Variants of an antibody Fv against a DUF3768 domain-containing protein

The target is a DUF3768 domain-containing protein from the Rhizobium/Agrobacterium group, and the stretch used here may be only one domain of it. DUF marks a domain of unknown function. Target sequence: MEKVVDPKIFRIRYLNDELRTEGSCRNGRVVAAGRLAQEHEKIGAVAAAVAAFDEWSDGDDPYGEHDFGKLDVDGEAVIWKIDYFSLDELHGSDHPEDPNVTVRILTLMFAEDY

The binder is an antibody Fv, a heavy and a light variable domain. Starting design: VH: QVQLQESGPGLVKPSETLSLTCTVSGGSVSSSSYGWGWIRQPPGKGLEWIGSIYHLGITNYNPSLKSRVTISVDTSKNQFSLKMNSMTAADTAVYYCARIDFYFPIGNYVELVEYFAYWGQGTLVTVSS VL: QSALTQPPSVSGAPGQRVAISCTGSSANIGPGYAVHWYQQLPRTAPKLLIYGNSFRASGVPDRFSGSQSGTSASLVITGLQPEDEADYFCQSSEGIFTPHVFGTGTKVTVL

In silico complex, binder last:
Amino acid sequence: MEKVVDPKIFRIRYLNDELRTEGSCRNGRVVAAGRLAQEHEKIGAVAAAVAAFDEWSDGDDPYGEHDFGKLDVDGEAVIWKIDYFSLDELHGSDHPEDPNVTVRILTLMFAEDY
Amino acid sequence: QVQLQESGPGLVKPSETLSLTCTVSGGSVSSSSYGWGWIRQPPGKGLEWIGSIYHLGITNYNPSLKSRVTISVDTSKNQFSLKMNSMTAADTAVYYCARIDFYFPIGNYVELVEYFAYWGQGTLVTVSS
Amino acid sequence: QSALTQPPSVSGAPGQRVAISCTGSSANIGPGYAVHWYQQLPRTAPKLLIYGNSFRASGVPDRFSGSQSGTSASLVITGLQPEDEADYFCQSSEGIFTPHVFGTGTKVTVL
């Protein structure tokens, strides 16, 4: 495993944590996908549990960006992830540390839809 | 159908603490599907969001009021409450409680944004000696 | 938090079309934000009219419509009726658990 020393990781982590825990950031969006998007009564509980998530592991967060996690919510396995897009949303962002040129999307889903 | 009803004093003296309660019926204040908010309107003026409380005790407050506002939930009474310290004449307003809904469908996804779906009737709070 | 700017008043005769603008900045309207609209009849609480830029709340007539473009949103009332005389407020939100920003309010007068 290669060790990457990139000071931008802490900036990315800060922006990812802001979106997840506060529900917004510049050019940030939160969406539900798959079965969760159809079961509207569960979205609030999933969103709140994801906002409270703090169980970081090297297996799920190897670079420390805080861009992915798994948790149980009321007996159901949930996955959340953050993806970075260019402002036109057609490509990945070349600068995920810069919220002015990055659309950051937090997706909530049941693990079966991952 | 959910209904919300504000209750509390109509008159508060300057420097005292306002305490208001919103009683929820036709739904549960502890529901993970919704948030709960407080909004105020000075007489003849516009609306100002005060703060919100969500599932698991997550709260968010208007930055201009944050230092003197606390919102809490009492699940046993199916109520949520507003406490606002250090009241002044500028705080005279009608105070509303409201249910916050989160959902905005986009194709096969649901974008999570907030809006105030249902409002209480409001209660006038006057700050006067 | 800056308020969203609305005209203080608009007016129209019955049957006419009126439009209410809600002007913000890239910090409160645009990508990642949704605009919602509330109707406040005289001496009553606000009522949700439009959410998510353009979705009508339950029971709202289709003569009310909303749209958003750039850093502005618009509420349009077609076929203006006397009962539409009210104050109208826009509100923006950005995701969940977030601060809310209301517009300055617009009084609609039916001539």

Binder residues carry the prefix H: or L:, and residues without a prefix belong to the target. Numbering runs sequentially along each chain, so it does not follow antibody numbering schemes. All structures and outcomes here are computed, not measured, and the predicted effects on binding may be wrong.

The site combines a strand, Gly28 to Ala32, with helices rich in alanine. Ala45, Ala47 and Ala48 offer a small, greasy surface, Ile43 adds bulk, and Glu22, Arg29, His40 and Glu41 bring polarity or charge. In the starting model, CDR-H3 lies along the strand: the backbones of H:Val110 and H:Leu112 hydrogen-bond with those of Ala32 and Val30. CDR-H1 and CDR-H2 cover Ala45 and Ala48. CDR-L3 reaches Gly23, Ser24, Ala47 and Ala48. This design is the first incumbent.

Versus the incumbent, the H:S33V, H:Y109H, L:T98Y variant is probably the weaker binder, by a large margin. In the incumbent, the side chain of H:Ser33 in CDR-H1 hydrogen-bonds to the backbone of Glu41, H:Tyr109 in CDR-H3 lies against Ala33, and L:Thr98 in CDR-L3 rests on Gly23 and Ser24. The new complex has no reliable modelled placement, so its contacts cannot be read. Valine cannot make the hydrogen bond that serine makes, which may contribute, but the three mutations are not separated. None is kept.

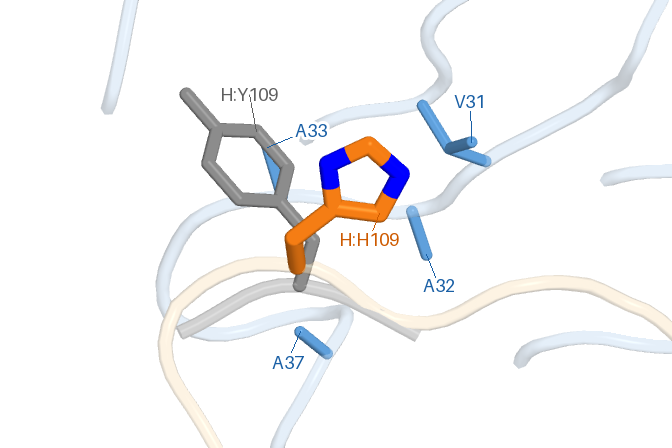
Close-up of H:Y109H, old side chain gray, new one orange and target residues blue, with Val31, Ala32, Ala33 and Ala37 drawn. Here and below, any dashes link polar atoms that lie close in one sampled model; a bond that most other predictions lack is treated as absent in the text.

Within the binder, the H:S33N, H:Y109W, L:I96Q change is predicted to decrease affinity for the target, again by a large margin. H:Ser33 and H:Tyr109 start from the contacts just described, with Glu41 and Ala33. L:Ile96 in CDR-L3 pairs through its backbone with that of Gly23. The model gives no dependable position for the altered binder. Asparagine and tryptophan are both larger than the residues they replace, so crowding is a possible cause, though the mutations cannot be judged singly. The incumbent stands.

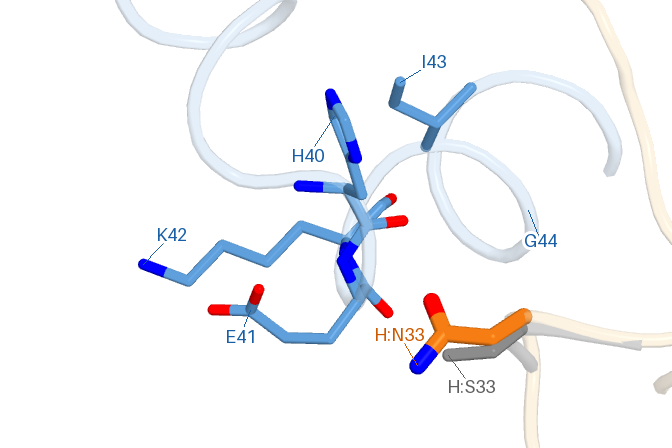
Close-up of H:S33N, with the variant laid onto the earlier design's pose and target residues His40, Glu41, Lys42, Ile43 and Gly44 drawn.

Here H:V110P with L:E94Y is examined. Binding to the target is predicted to be greatly diminished by the pair. H:Val110 sits in the middle of the CDR-H3 contact, its backbone hydrogen-bonded with that of Ala32 and its side chain against Ala37 and Ile43. L:Glu94 in CDR-L3 rests on Ser24. Once both are changed, the modelled interface is too uncertain to interpret. Proline lacks a backbone N–H and is rigid, so it probably suits this paired stretch poorly, but the share due to L:E94Y is unknown. Neither mutation is carried forward.

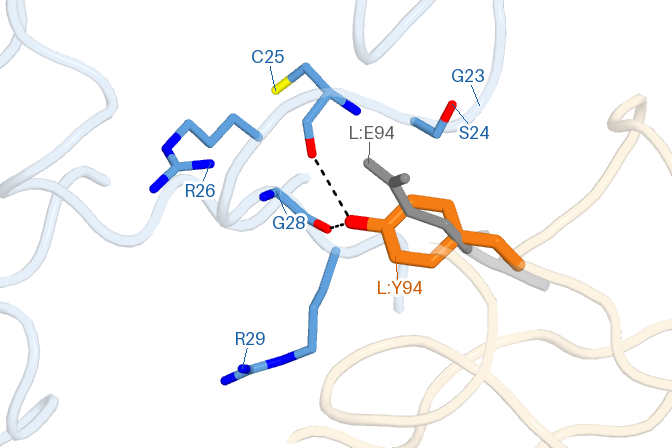
Close-up of L:E94Y, with target residues Gly23, Ser24, Cys25, Arg26, Gly28 and Arg29 drawn.

The L:F97W variant of this binder is predicted to be a much stronger binder than the incumbent. L:Phe97 in CDR-L3 lies on Ala47 and Ala48. L:Trp97 keeps both and extends to Glu22, Gly23 and Ala51, while neighboring L:Ile96 now also packs on Gly23. Some heavy-chain contacts disappear: H:His55 with Ala48, H:Tyr103 with His40 and H:Glu111 with Val31. The larger aromatic ring system probably repays these losses by covering more of the small-residue surface. L:Trp97 enters the incumbent.

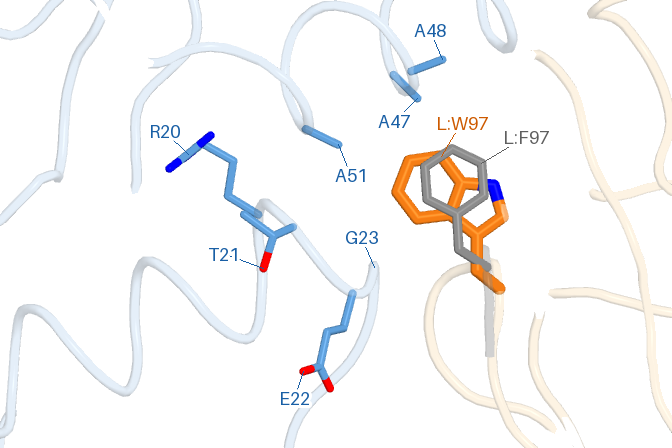
Close-up of L:F97W, with target residues Arg20, Thr21, Glu22, Gly23, Ala47, Ala48 and Ala51 drawn.

Given H:L112I, the variant is expected to fall far short of the incumbent in binding the target. H:Leu112 in CDR-H3 pairs by its backbone with that of Val30, and its side chain packs on Val30 and Ile43. With isoleucine, the modelled complex no longer settles into a trustworthy arrangement. The two side chains match in size and polarity, so the difference in shape is the likely problem. This is a single mutation, so the predicted loss belongs to it alone. Leucine stays.

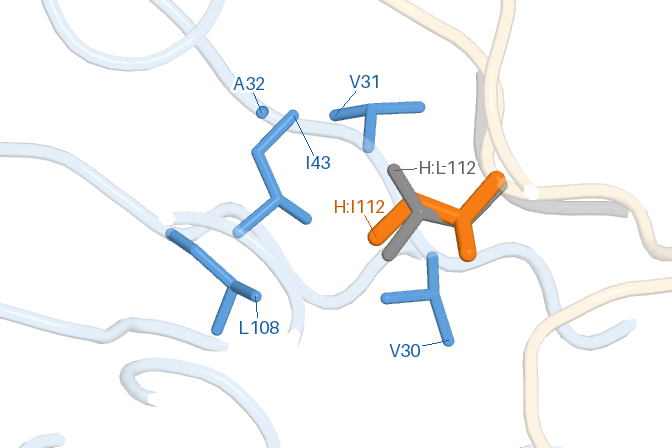
Close-up of H:L112I, with target residues Val30, Val31, Ala32, Ile43 and Leu108 drawn.

Carrying L:G95K, the binder is predicted to attach to the target much less firmly. L:Gly95 sits in CDR-L3 at the edge of Gly23 and Ser24, making only marginal contact. Lysine brings a long, charged side chain to a place that had none, and the model then fails to define how the partners meet. The added bulk probably disturbs the close approach of the loop. Glycine is retained.

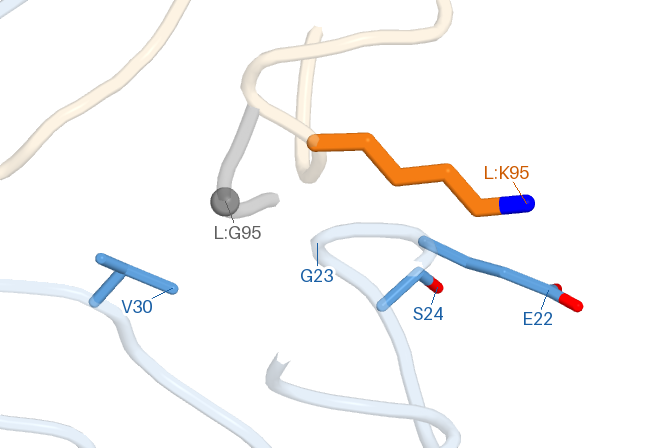
Close-up of L:G95K, with target residues Glu22, Gly23, Ser24 and Val30 drawn.

Versus the incumbent, the H:S32Q, H:L56F, L:S26Y variant is probably the weaker binder. H:Ser32 in CDR-H1 packs on Gly44 and Ala45, and glutamine there only grazes them. In CDR-H2, H:Leu56 has slight contact with Ala48, and phenylalanine packs on it properly. L:Ser26 in CDR-L1 is peripheral, near Arg26, and tyrosine adds no more than a light touch on Asn27. The looser CDR-H1 contact may outweigh the gain in CDR-H2, but the mutations were made together. All three are dropped.

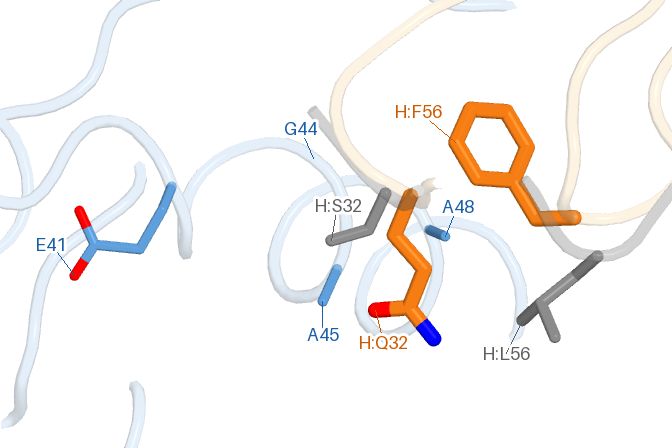
Close-up of H:S32Q and H:L56F, with target residues Glu41, Gly44, Ala45 and Ala48 drawn.

Within the binder, the H:H55I, H:Y103A, L:I96T change is predicted to decrease affinity for the target. In CDR-H2, H:Ile55 packs on Ala45 just as H:His55 did. In CDR-H3, H:Tyr103 packs on Ile43, while alanine hardly reaches it. L:Thr96 keeps the backbone hydrogen bond with Gly23 but loses the side-chain packing there. H:Phe102 gains a contact with Gly44. The lost hydrophobic contact at Ile43 and Gly23 is a reasonable explanation, with no way to divide it among the mutations. The incumbent is unchanged.

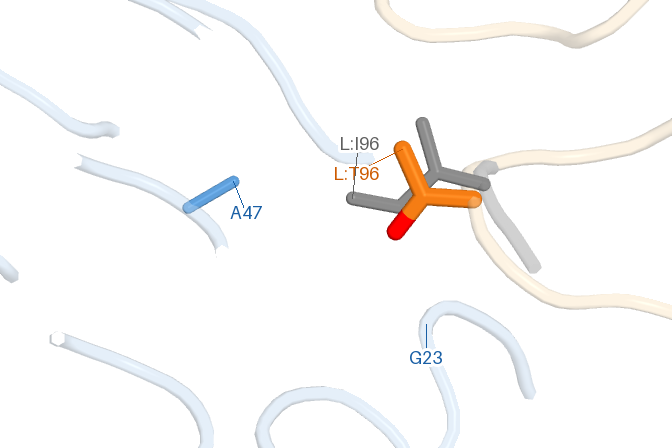
Close-up of L:I96T, with target residues Gly23 and Ala47 drawn.

Here H:E111D is examined. Binding to the target is predicted to be greatly diminished by it. H:Glu111 in CDR-H3 forms a salt bridge with Arg29. Aspartate carries the same negative charge on a shorter side chain, yet no firm modelled contact replaces the bridge. Reduced reach is the simplest inference, since the charge itself is preserved. Glutamate remains in the incumbent.

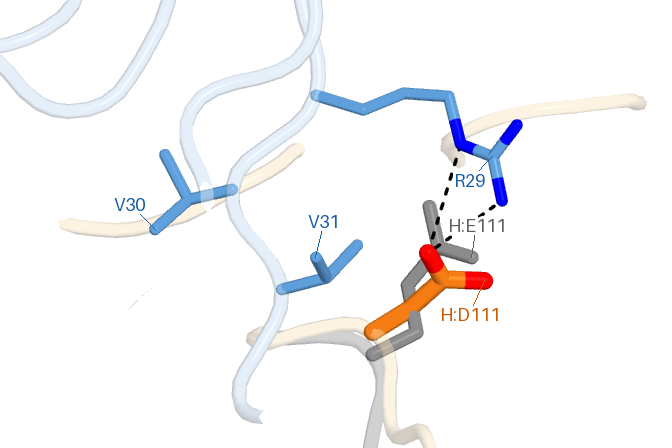
Close-up of H:E111D, with target residues Arg29, Val30 and Val31 drawn.

The L:E94K, L:T98S variant of this binder is predicted to be a stronger binder than the incumbent. L:Glu94 in CDR-L3 lies loosely along the target from Gly23 to Gly28. L:Lys94 makes firmer contact, packing on Ser24 and Cys25 and hydrogen-bonding to the backbone of Cys25. At L:98, serine keeps the same faint contact with Ser24 that threonine had. The longer lysine side chain is the more visible source of new contacts, but no variant tests it without L:T98S. Both mutations are carried forward.

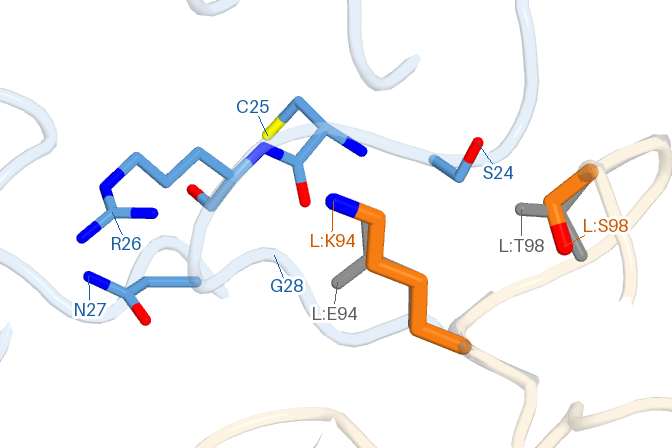
Close-up of L:E94K and L:T98S, with target residues Ser24, Cys25, Arg26, Asn27 and Gly28 drawn.

Given L:W97Y, the variant is expected to fall far short of the incumbent in binding the target. L:Trp97 in CDR-L3 spans Glu22, Gly23, Ala47, Ala48 and Ala51. Tyrosine is also aromatic, but it is smaller and carries a polar hydroxyl, and the model cannot place the variant with confidence. Lost aromatic surface is the likely reason in this background. Tryptophan stays.

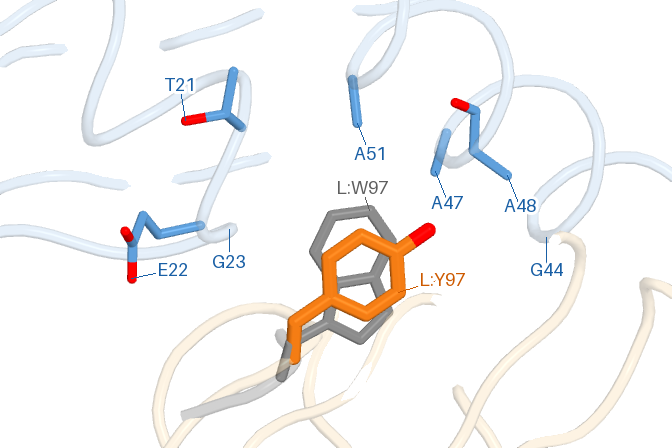
Close-up of L:W97Y in this variant, with target residues Thr21, Glu22, Gly23, Gly44, Ala47, Ala48 and Ala51 drawn.

Carrying L:G32N and L:W97Y, the binder is predicted to attach to the target much less firmly. L:Gly32 in CDR-L1 only skims Gly28 and Arg29, whereas L:Asn32 packs on Asn27 and Arg29 and hydrogen-bonds to Asn27. L:Tyr97 packs on Glu22 and hydrogen-bonds to the backbone of Ala48, but gives up the wider coverage of tryptophan. H:Ser33 regains its hydrogen bond to the backbone of Glu41. With contacts both gained and lost, the interface does not explain so large a predicted drop. The pair is not kept.

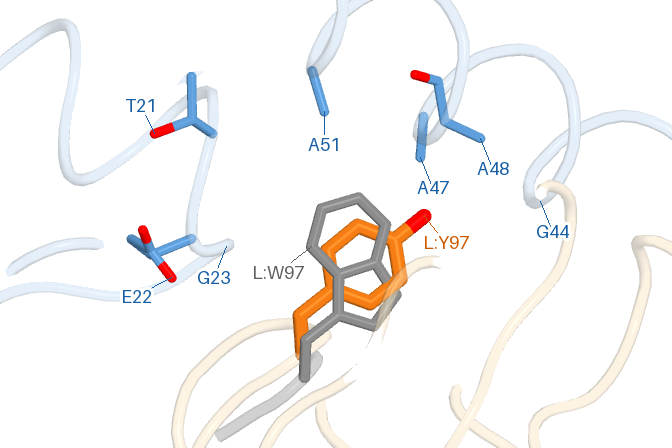
Close-up of L:W97Y in the variant that also carries L:G32N, with target residues Thr21, Glu22, Gly23, Gly44, Ala47, Ala48 and Ala51 drawn.

Versus the incumbent, the L:S26T variant is probably an equally good binder. L:Ser26 in CDR-L1 lies at the margin, scarcely meeting Arg26. Threonine forms a hydrogen bond to Arg26 there. One polar contact at the rim, probably exposed to water, may be worth little overall. The incumbent keeps serine.

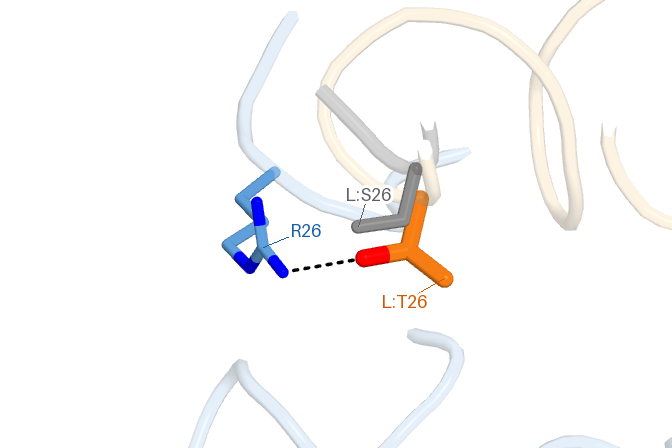
Close-up of L:S26T, with target residue Arg26 drawn.

Within the binder, the H:Y109V, H:L112F change is predicted to decrease affinity for the target by a large margin. Both positions are in CDR-H3. H:Tyr109 packs on Val31 and Ala33, and H:Leu112 packs on Val30 and Ile43 while its backbone pairs with that of Val30. The variant yields no interface that can be read reliably. Valine is smaller than tyrosine and phenylalanine larger than leucine, so a poorer fit on either side is plausible, and the two effects are not separated. Neither mutation is adopted.

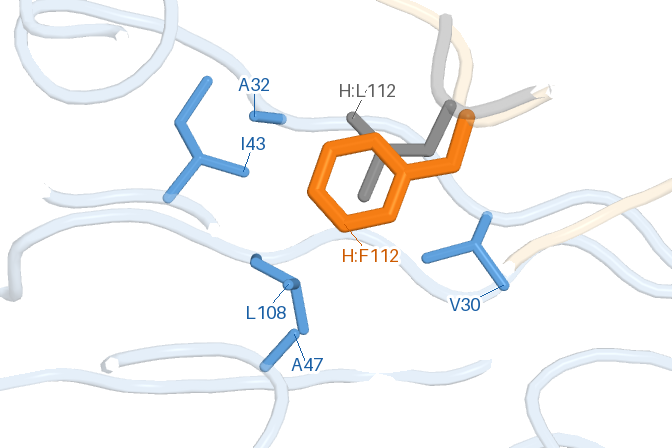
Close-up of H:L112F, with target residues Val30, Ala32, Ile43, Ala47 and Leu108 drawn.

Here H:Y103G, L:G32N and L:W97Y are examined together. Binding to the target is predicted to be enhanced by the combination. H:Gly103 in CDR-H3 gives up the packing of tyrosine on Ile43. L:Asn32 again meets Asn27 and Arg29, L:Tyr97 packs on Glu22, and H:Ser33 contacts Glu41 and hydrogen-bonds to its backbone, while H:Ser32 loses Gly44. The same light-chain pair without H:Y103G is predicted to be far weaker, so the glycine makes the difference in this setting. Removing the bulky side chain may ease the fit, though the contacts do not show how. All three mutations join the incumbent.

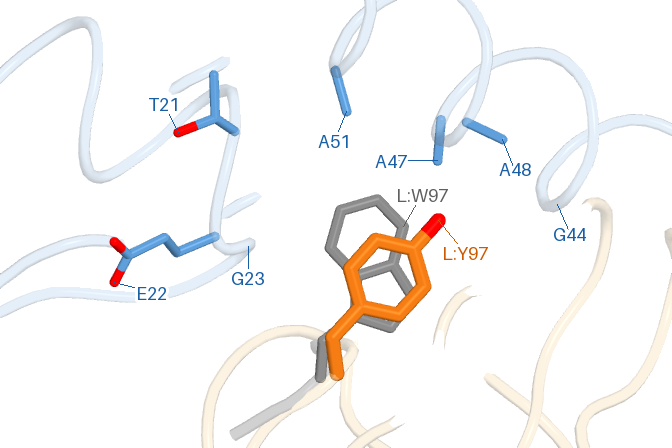
Close-up of L:W97Y in the variant that also carries H:Y103G and L:G32N, with target residues Thr21, Glu22, Gly23, Gly44, Ala47, Ala48 and Ala51 drawn.

The H:E111L variant of this binder is predicted to be a stronger binder than the incumbent. H:Glu111 in CDR-H3 holds a salt bridge with Arg29, and leucine replaces it with packing on the same residue. H:Leu112 gains contact with Ala32, and L:Asn32 shifts its hydrogen bond from Asn27 to Arg29 while also packing on Gly28. Hydrogen bonds made by L:Lys94 and L:Ile96 are lost. Since aspartate kept the charge and fared badly in an earlier background, side-chain reach and hydrophobic contact probably matter more here than charge. H:Leu111 is carried forward.

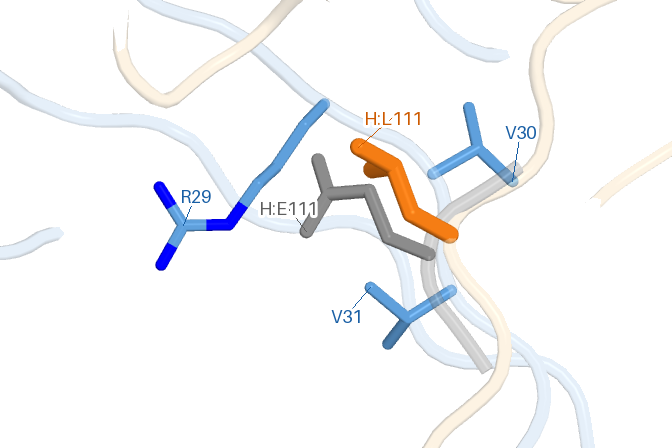
Close-up of H:E111L, with target residues Arg29, Val30 and Val31 drawn.

Given H:E114P and L:H100Q, the variant is expected to surpass the incumbent in binding the target. H:Glu114 in CDR-H3 and L:His100 in CDR-L3 have no lasting contact with the target, and neither do their replacements. Elsewhere, L:Tyr97 gains packing on Glu22 and the backbone of L:Ser98 pairs with that of Glu22, while H:Leu112 loses Ala32. An indirect effect on loop shape is possible, but the contacts do not establish one or say which mutation matters. Both are kept.

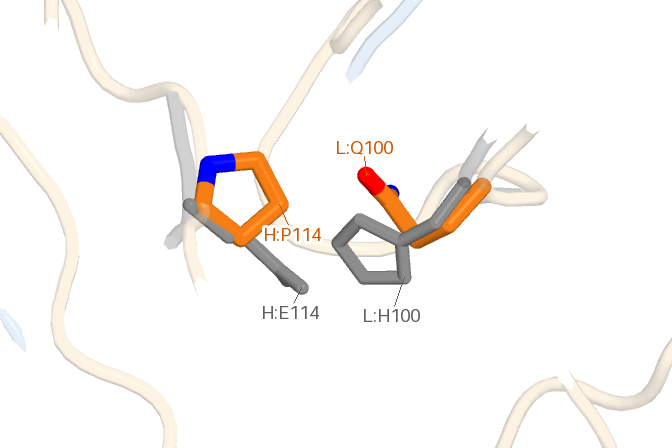
Close-up of H:E114P and L:H100Q, with no target residue close enough to be drawn.

That variant is the best design overall, and it is predicted to bind far more strongly than the starting one. It differs from the start by H:Y103G, H:E111L, H:E114P, L:G32N, L:E94K, L:F97Y, L:T98S and L:H100Q. Final design: VH: QVQLQESGPGLVKPSETLSLTCTVSGGSVSSSSYGWGWIRQPPGKGLEWIGSIYHLGITNYNPSLKSRVTISVDTSKNQFSLKMNSMTAADTAVYYCARIDFGFPIGNYVLLVPYFAYWGQGTLVTVSS VL: QSALTQPPSVSGAPGQRVAISCTGSSANIGPNYAVHWYQQLPRTAPKLLIYGNSFRASGVPDRFSGSQSGTSASLVITGLQPEDEADYFCQSSKGIYSPQVFGTGTKVTVL

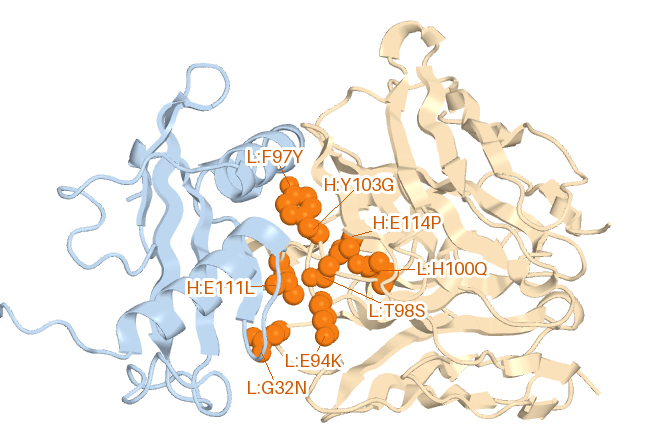
The whole final complex, target pale blue and binder pale orange, with the side chains that differ from the start as orange spheres.

The predictions favor a binder whose CDR-H3 runs along the target strand. H:Val110 and H:Leu112 supply backbone pairing with Ala32 and Val30 and hydrophobic side chains around Ile43. Leucine at H:112 has the clearest support, because isoleucine alone is predicted to be much worse. Valine at H:110 and tyrosine at H:109 look worth keeping, but their replacements were tried only alongside other mutations. Facing Arg29, H:111 favors leucine over glutamate in the later background, and aspartate is best avoided.

On the alanine-rich helices, small or hydrophobic side chains at H:32, H:55, H:56 and H:58 fit the modelled surface. At H:33, serine hydrogen-bonds to the backbone of Glu41, and the variants replacing it fared badly, though never with that mutation alone.

In the light chain, L:97 wants an aromatic residue, but the best choice depends on its surroundings: tryptophan beats phenylalanine early on, while tyrosine succeeds only together with H:Gly103 and L:Asn32. Tryptophan with H:Gly103 remains untested. Glycine at L:95 should be left free of a long charged side chain. Lysine at L:94 and serine at L:98 are favored as a pair, with their separate shares unknown. The gain from H:Pro114 and L:Gln100 also belongs to the pair, and rests on no direct contact with the target.